Amino Acid Substitutions in a Minibinder to an ArsR Family Regulator

The target was an ArsR family transcriptional regulator from Actinomycetes.

Target sequence: MKQAGDPLSRVFQALADPTRRGILERLSAGPATVGELSEPFDISAPAISQHLRVLETSGLIERSTRAQWRVCTLRPEPLDAATAWVERNRALWQQKFDRLDDVLTDIRPGHADPTDRGRTPRLKE

Starting binder sequence: MDDDELDFLIEEYEKFKKKFEERFKDFLKESGDKKVIKLEILYELYKEYLEAQKIYDELMKMLNS

Predicted complex (target, then binder):
Amino acid sequence: MKQAGDPLSRVFQALADPTRRGILERLSAGPATVGELSEPFDISAPAISQHLRVLETSGLIERSTRAQWRVCTLRPEPLDAATAWVERNRALWQQKFDRLDDVLTDIRPGHADPTDRGRTPRLKE
Amino acid sequence: MDDDELDFLIEEYEKFKKKFEERFKDFLKESGDKKVIKLEILYELYKEYLEAQKIYDELMKMLNS
């Protein structure tokens, strides 16, 4: 919560809401006006505007004016950063899990398979 | 009785590990050259990483005490 100022945390907090995820998915296909974004979700104009404010503050969208229309465009860089973070953390957590599994095997031999701890791989999924 | 809390935490850890691997399989499949990354999966992995840290810290603390 108090880490909400961190750019990566802001991205993930913005992704928590399914409507905001849907807005981002629509924008991945191209720019859209506020009206075009609100129709598929059947929500009020103030509600869609609040979602867009969160997305803009998190850096996930950019707003501009083309003629008299406000146009939203996806900014892909923060999503790329979040994806990279997830990929890096997979490797780190695999190592942490492997170490923990070794310790647990010493204390609770066969905790995943109590009758077969010495013969077959214990961690199958 | 003395080990009931540890056994509970180990059980929670095993459930979490299985769920985490299933989510990441879905993530890898969608992050390939043919599919758009599902934002729901990305968010779920983030939440699971936060939970993983709590479970890991609690187990390691108990095991190292």

All structures and effects described here were computed, and none was measured by experiment.

The first mutant carried K18H, in the binder's first helix, where Lys18 made no steady contact with the target. Its predicted affinity matched that of the parent, the best design so far, which was retained. His18 made no steady contact either, so the position probably contributed little.

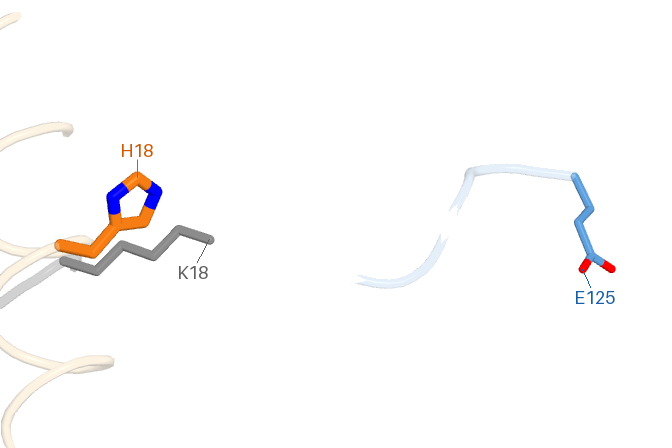
K18H near target Glu125, with the old side chain in gray, the new one in orange and target residues in blue. Only one of the repeated predictions is pictured each time, with dashes for its possible hydrogen bonds; the text goes by what most predictions agree on, which may be fewer bonds.

The substitution L42P replaced a leucine in the second helix that packed against target Phe12, Ala82 and Val86. The modelled hold on the target became far looser, and the parent was kept. No reliable pose was obtained. Proline lacks the amide hydrogen that a helix needs, so it probably distorted the helix as well as removing a hydrophobic anchor.

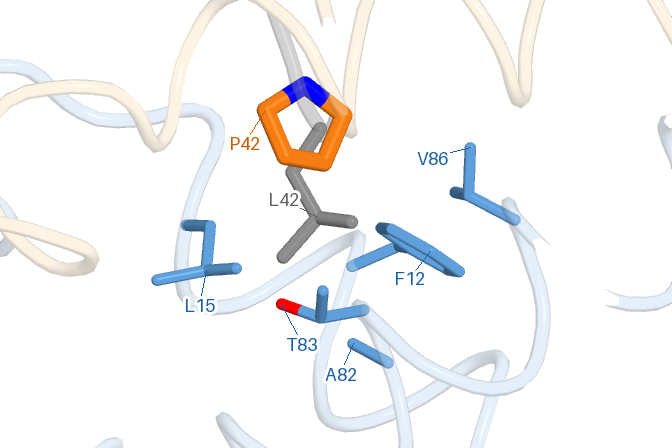
L42P with target Phe12, Leu15, Ala82, Thr83 and Val86.

In V36A, the residue replaced was a second-helix valine with no steady target contact. The complex was predicted to form more readily, and this mutant became the parent. Ala36 packed against target Arg21 and Glu25, and its backbone hydrogen-bonded to Glu25. Binder Lys34 also reached target Ser28 and Leu79. The smaller side chain may have let this end of the helix settle closer.

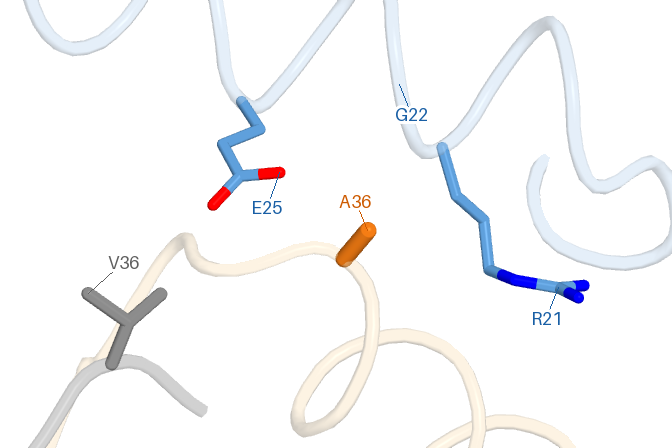
V36A with target Arg21, Gly22 and Glu25, the old binder superimposed on the new pose.

The next mutant combined L28D, L39G and Y46S. Binder Leu28 had no steady contact, Leu39 lay against target Arg21, Leu24 and Leu79, and Tyr46 against target Phe12 and Trp85. The mutant showed a predicted gain in affinity, and all three substitutions were carried forward. Asp28 formed a salt bridge with target Arg90, which lost its bridge to binder Glu21. Gly39 only grazed target Leu15 and Arg21, while Ser46 still touched Phe12. The new charge pair or relief of crowding may have helped, but the contributions could not be separated.

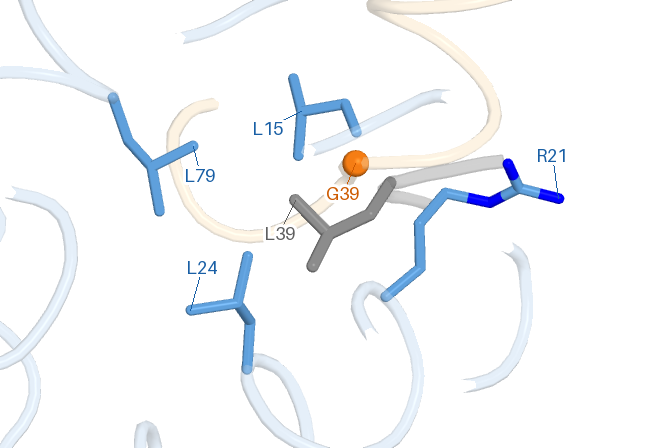
L39G with target Leu15, Arg21, Leu24 and Leu79.

L42Y altered the leucine that now rested on target Leu15, Ala82, Thr83 and Val86. The computed grip was much weaker, and the mutant was discarded. The binder shifted, and Tyr42 packed against target Ala16 instead. A rigid ring with a polar tip apparently could not fit the hydrophobic site that leucine had filled.

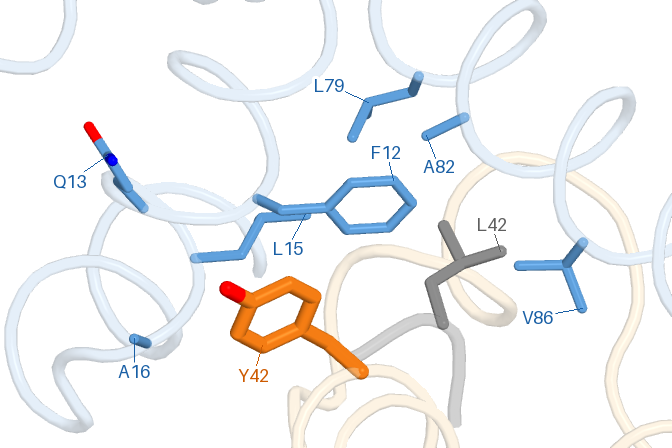
L42Y with target Phe12, Gln13, Leu15, Ala16, Leu79, Ala82 and Val86.

F27H, I37W and L45Y were made together. Binder Phe27 covered target Thr83, Val86 and Glu87, Leu45 touched Val86, and Ile37 had no steady partner. The modelled complex formed far less readily, so the parent stood. His27 lost the phenylalanine's contacts, and the bridge from binder Asp28 to target Arg90 disappeared. Yet Trp37 spread across target Leu15, Arg21, Leu24, Glu25, Ser28 and Leu79, and Tyr45 packed around Val86 and hydrogen-bonded to target Asn89. Added contact evidently did not guarantee a better fit, although no single substitution could be blamed.

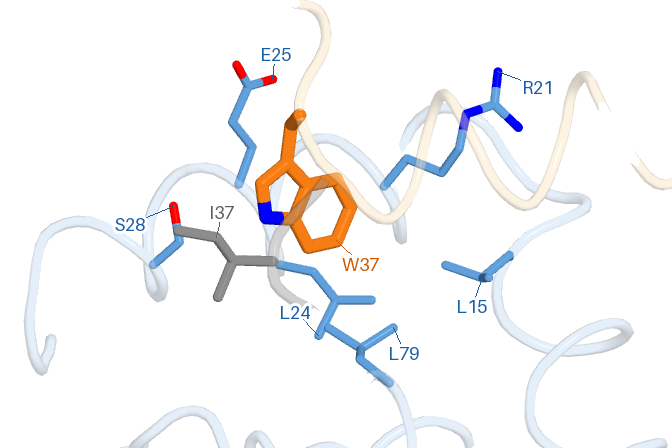
I37W with target Leu15, Arg21, Leu24, Glu25, Ser28 and Leu79, the old binder superimposed on the new pose.

Another mutant carried F20W, I37V and A52S. Binder Phe20 packed against target Trp93 and Phe97, Ala52 against Trp93, and Ile37 against nothing consistently. The result was a large loss in predicted affinity, and the parent was retained. Trp20 and Ser52 kept the same partners, and Val37 brushed target Arg21 and Glu25, so the contacts did little to explain the loss. Extra bulk or a hydroxyl beside target Trp93 may have been unfavorable.

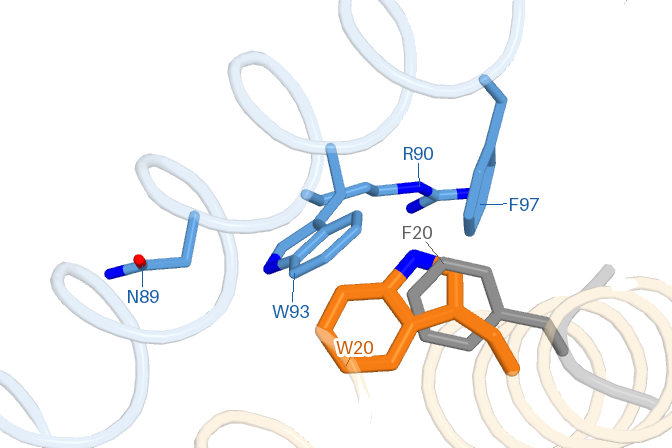
F20W with target Asn89, Arg90, Trp93 and Phe97.

Y13R was combined with K35L and Q53G. Binder Tyr13 lay against target Phe97, Leu100, Asp101 and Leu104, hydrogen-bonding to Asp101 and the backbone of Phe97. Binder Gln53 touched target Trp93, and Lys35 had no steady contact. The predicted hold was looser, and none of the three was kept. The pose shifted, and Arg13 took over the salt bridge to target Asp101 from binder Lys17 but lost Leu104 and the backbone hydrogen bond. Gly53 left Trp93, while Leu35 reached target Leu24, Glu25, Leu74 and Leu79. Losing the tyrosine or placing flexible glycine in a helix may have outweighed the new packing.

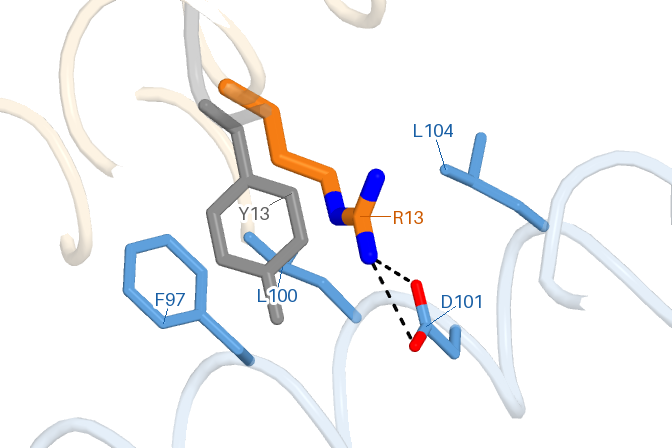
Y13R with target Phe97, Leu100, Asp101 and Leu104.

L42W placed tryptophan where leucine met target Leu15, Ala82, Thr83 and Val86. The complex was computed to form much less readily, and leucine was retained. Trp42 touched target Phe12 and Val86, but the binder shifted, and its distant Ile10 lost target Arg108 and His111. Like tyrosine, tryptophan seemed too large for the site and probably displaced the whole binder.

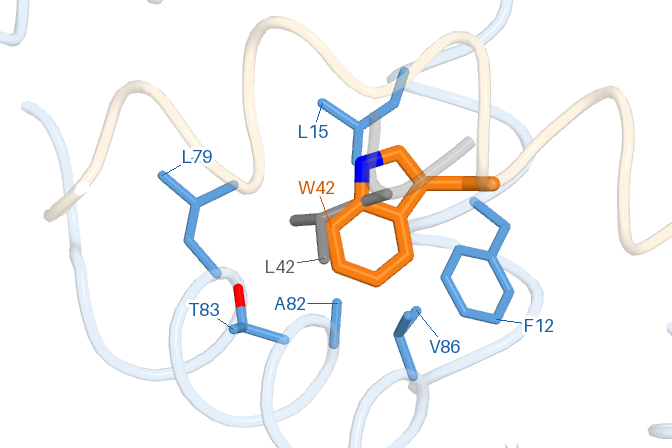
L42W with target Phe12, Leu15, Leu79, Ala82, Thr83 and Val86.

K35I replaced a lysine near the start of the second helix that had no steady target contact. Predicted affinity rose, and this mutant became the parent. Ile35 packed against target Leu24, Ser28 and Leu79, and the backbones of both Ile35 and Ala36 hydrogen-bonded to target Glu25. A branched hydrocarbon probably suited this leucine patch better than a charged chain. Leucine at position 35 had reached much the same patch, but any benefit may have been masked by the accompanying substitutions.

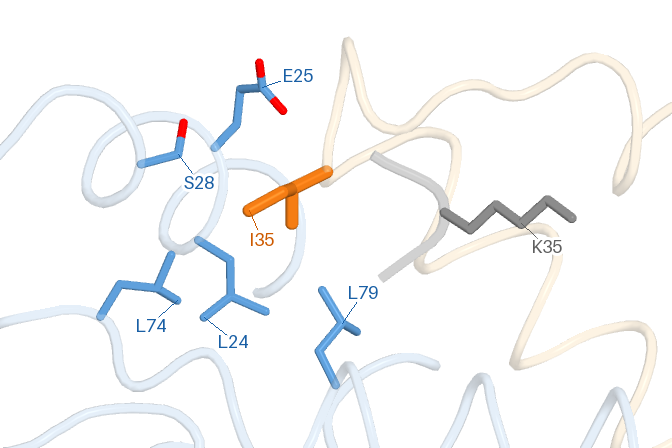
K35I with target Leu24, Glu25, Ser28, Leu74 and Leu79, the old binder superimposed on the new pose.

Y13F, E14N and L50F followed as one mutant. Binder Tyr13 made its two hydrogen bonds, and Leu50 had no steady contact. Binder Glu14 hydrogen-bonded to target His111 and touched Ala112, but lay near the like-charged Asp101. The modelled hold loosened, and the parent was kept. Phe13 packed against target Trp93, Phe97 and Leu100 without hydrogen bonds, Asn14 lost contact, and Phe50 barely reached target Lys2. The lost polar bonds probably mattered more than any relief of charge repulsion.

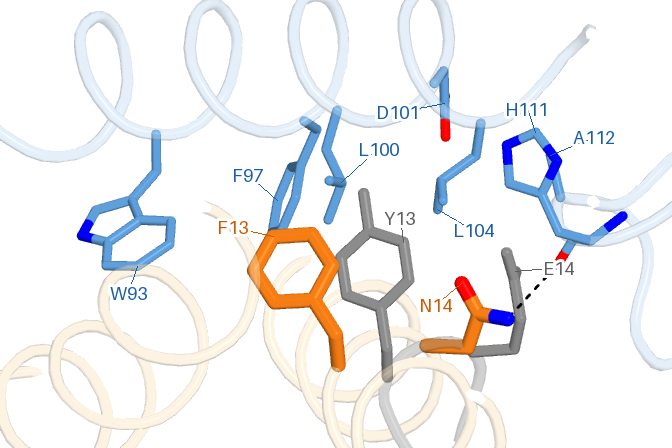
Y13F and E14N with target Trp93, Phe97, Leu100, Asp101, Leu104, His111 and Ala112.

R23H changed a first-helix arginine that did not steadily touch the target. The complex was predicted to form less readily, and arginine was retained. His23 made no steady contact either. Binder Glu14 lost target Ala112 and binder Tyr56 lost target Phe97, but the contacts offered no clear explanation.

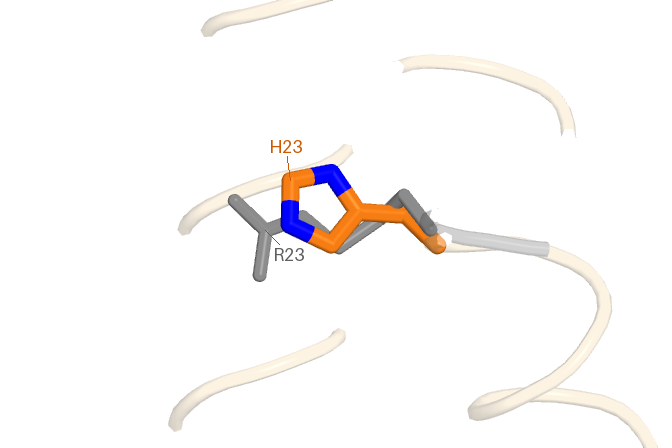
R23H, with no target residue close enough to be drawn.

M60E replaced a second-helix methionine that only grazed target Leu100. The mutant showed parity with the parent in predicted affinity and was not adopted. Glu60 made no steady contact, suggesting that this peripheral position could leave a charge exposed to solvent.

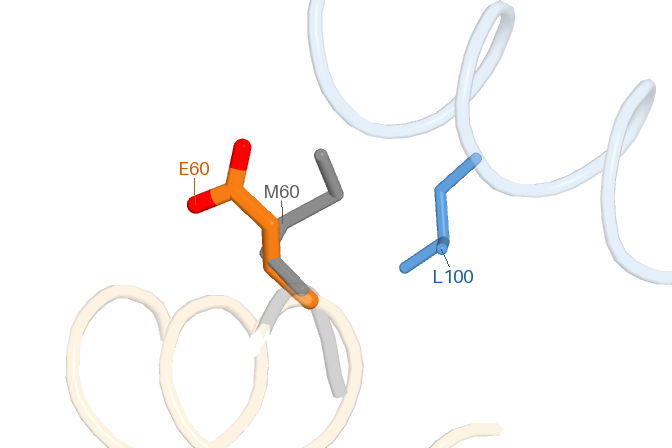
M60E with target Leu100.

Y49F removed the hydroxyl from a tyrosine that packed against target Trp85, Val86, Asn89 and Trp93 and hydrogen-bonded to the backbone of Val86 and Arg90. The computed hold was about as tight as before, and the parent remained. Phe49 lost the hydrogen bonds but kept the packing and added target Arg90. The ring therefore appeared to supply most of this residue's contribution.

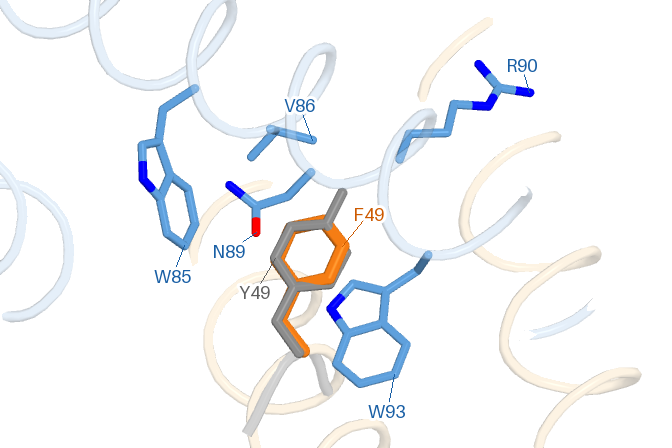
Y49F with target Trp85, Val86, Asn89, Arg90 and Trp93.

Y49F was then combined with L6F and Y56T. Binder Tyr49 sat as before, Leu6 brushed target Ile107 and Arg108, and Tyr56 lay against target Trp93, Lys96, Phe97 and Leu100. The modelled complex formed about as readily, and the parent was unchanged. Phe49 repeated its packing, Phe6 met target Leu104 and Arg108, and Thr56 kept all the tyrosine's partners except Lys96. Either both additional substitutions were tolerated or their effects cancelled.

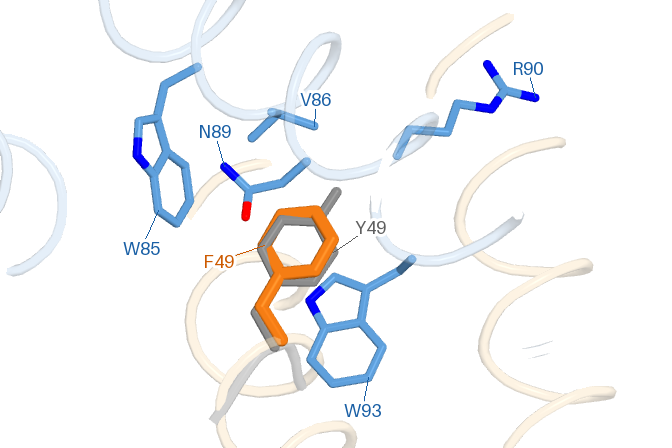
Y49F in the triple mutant, with target Trp85, Val86, Asn89, Arg90 and Trp93.

D33G lay in the loop between the binder's helices, where Asp33 made marginal contact with target Glu25. Predicted affinity stayed level, and the substitution was not retained. Gly33 had no steady contact, while binder Lys34 now touched Glu25. The aspartate had apparently neither helped nor hindered much.

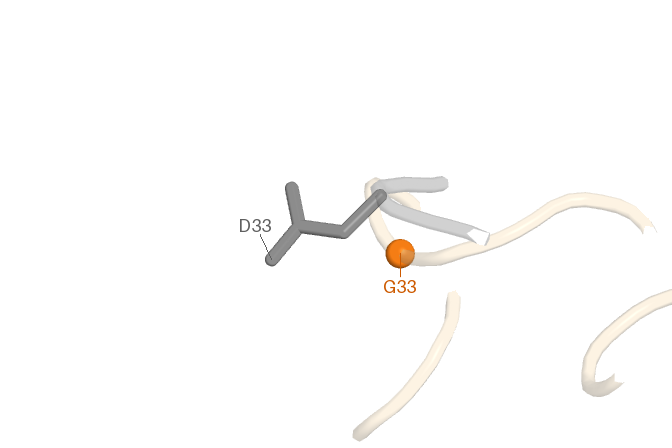
D33G, with no target residue near enough to be shown.

Y13F was also made alone, removing the hydroxyl that bonded to target Asp101 and the backbone of Phe97. The predicted hold was looser, and tyrosine was kept. Phe13 packed against target Trp93, Phe97 and Leu100 but lost Asp101 and Leu104. Binder Ile10 also lost target Arg108 and His111, and binder Glu14 lost its bond to His111. Unlike the hydroxyl of Tyr49, this one seemed to hold a stretch of helix in register, which could also account for the losses in both earlier mutants at position 13.

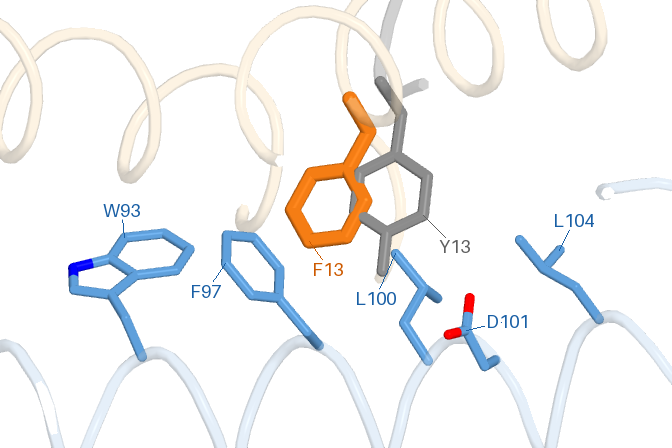
Y13F with target Trp93, Phe97, Leu100, Asp101 and Leu104.

The best design thus carried L28D, K35I, V36A, L39G and Y46S. It was predicted to bind far better than the starting design, with a confidently modelled interface.

Final binder sequence: MDDDELDFLIEEYEKFKKKFEERFKDFDKESGDKIAIKGEILYELSKEYLEAQKIYDELMKMLNS

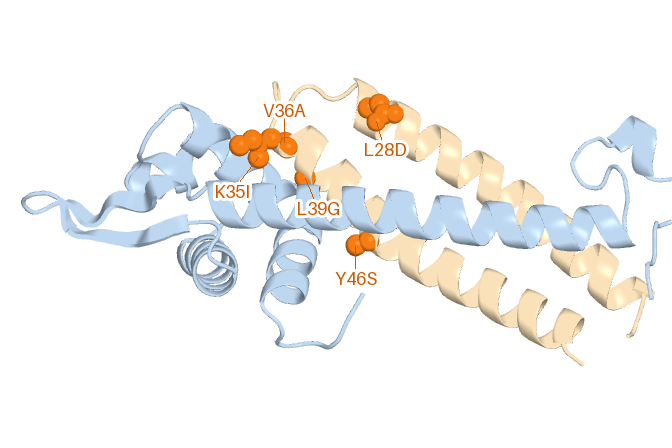
The final complex, with the target in pale blue, the binder in pale orange and the side chains that differ from the start as orange spheres.

For this target, the predictions favored leucine at binder position 42, against target Leu15, Leu79, Ala82 and Val86, and tyrosine at 13, hydrogen-bonded to target Asp101 and the Phe97 backbone. Position 49 accepted either tyrosine or phenylalanine between target Trp85 and Trp93. At the start of the second helix, they favored isoleucine at 35 on target Leu24 and Leu79 and a small residue at 36, with both backbones bonded to target Glu25. An aspartate at 28 facing target Arg90 and small residues at 39 and 46 were favored as a set. Binder Phe20, Phe27 and Ala52 supplied nonpolar packing that appeared worth keeping, although they were changed only in combinations. Positions 18, 33 and 60 tolerated the substitutions tried. The predictions argued against proline or large aromatic rings at 42, loss of the hydroxyl at 13, and histidine at 23.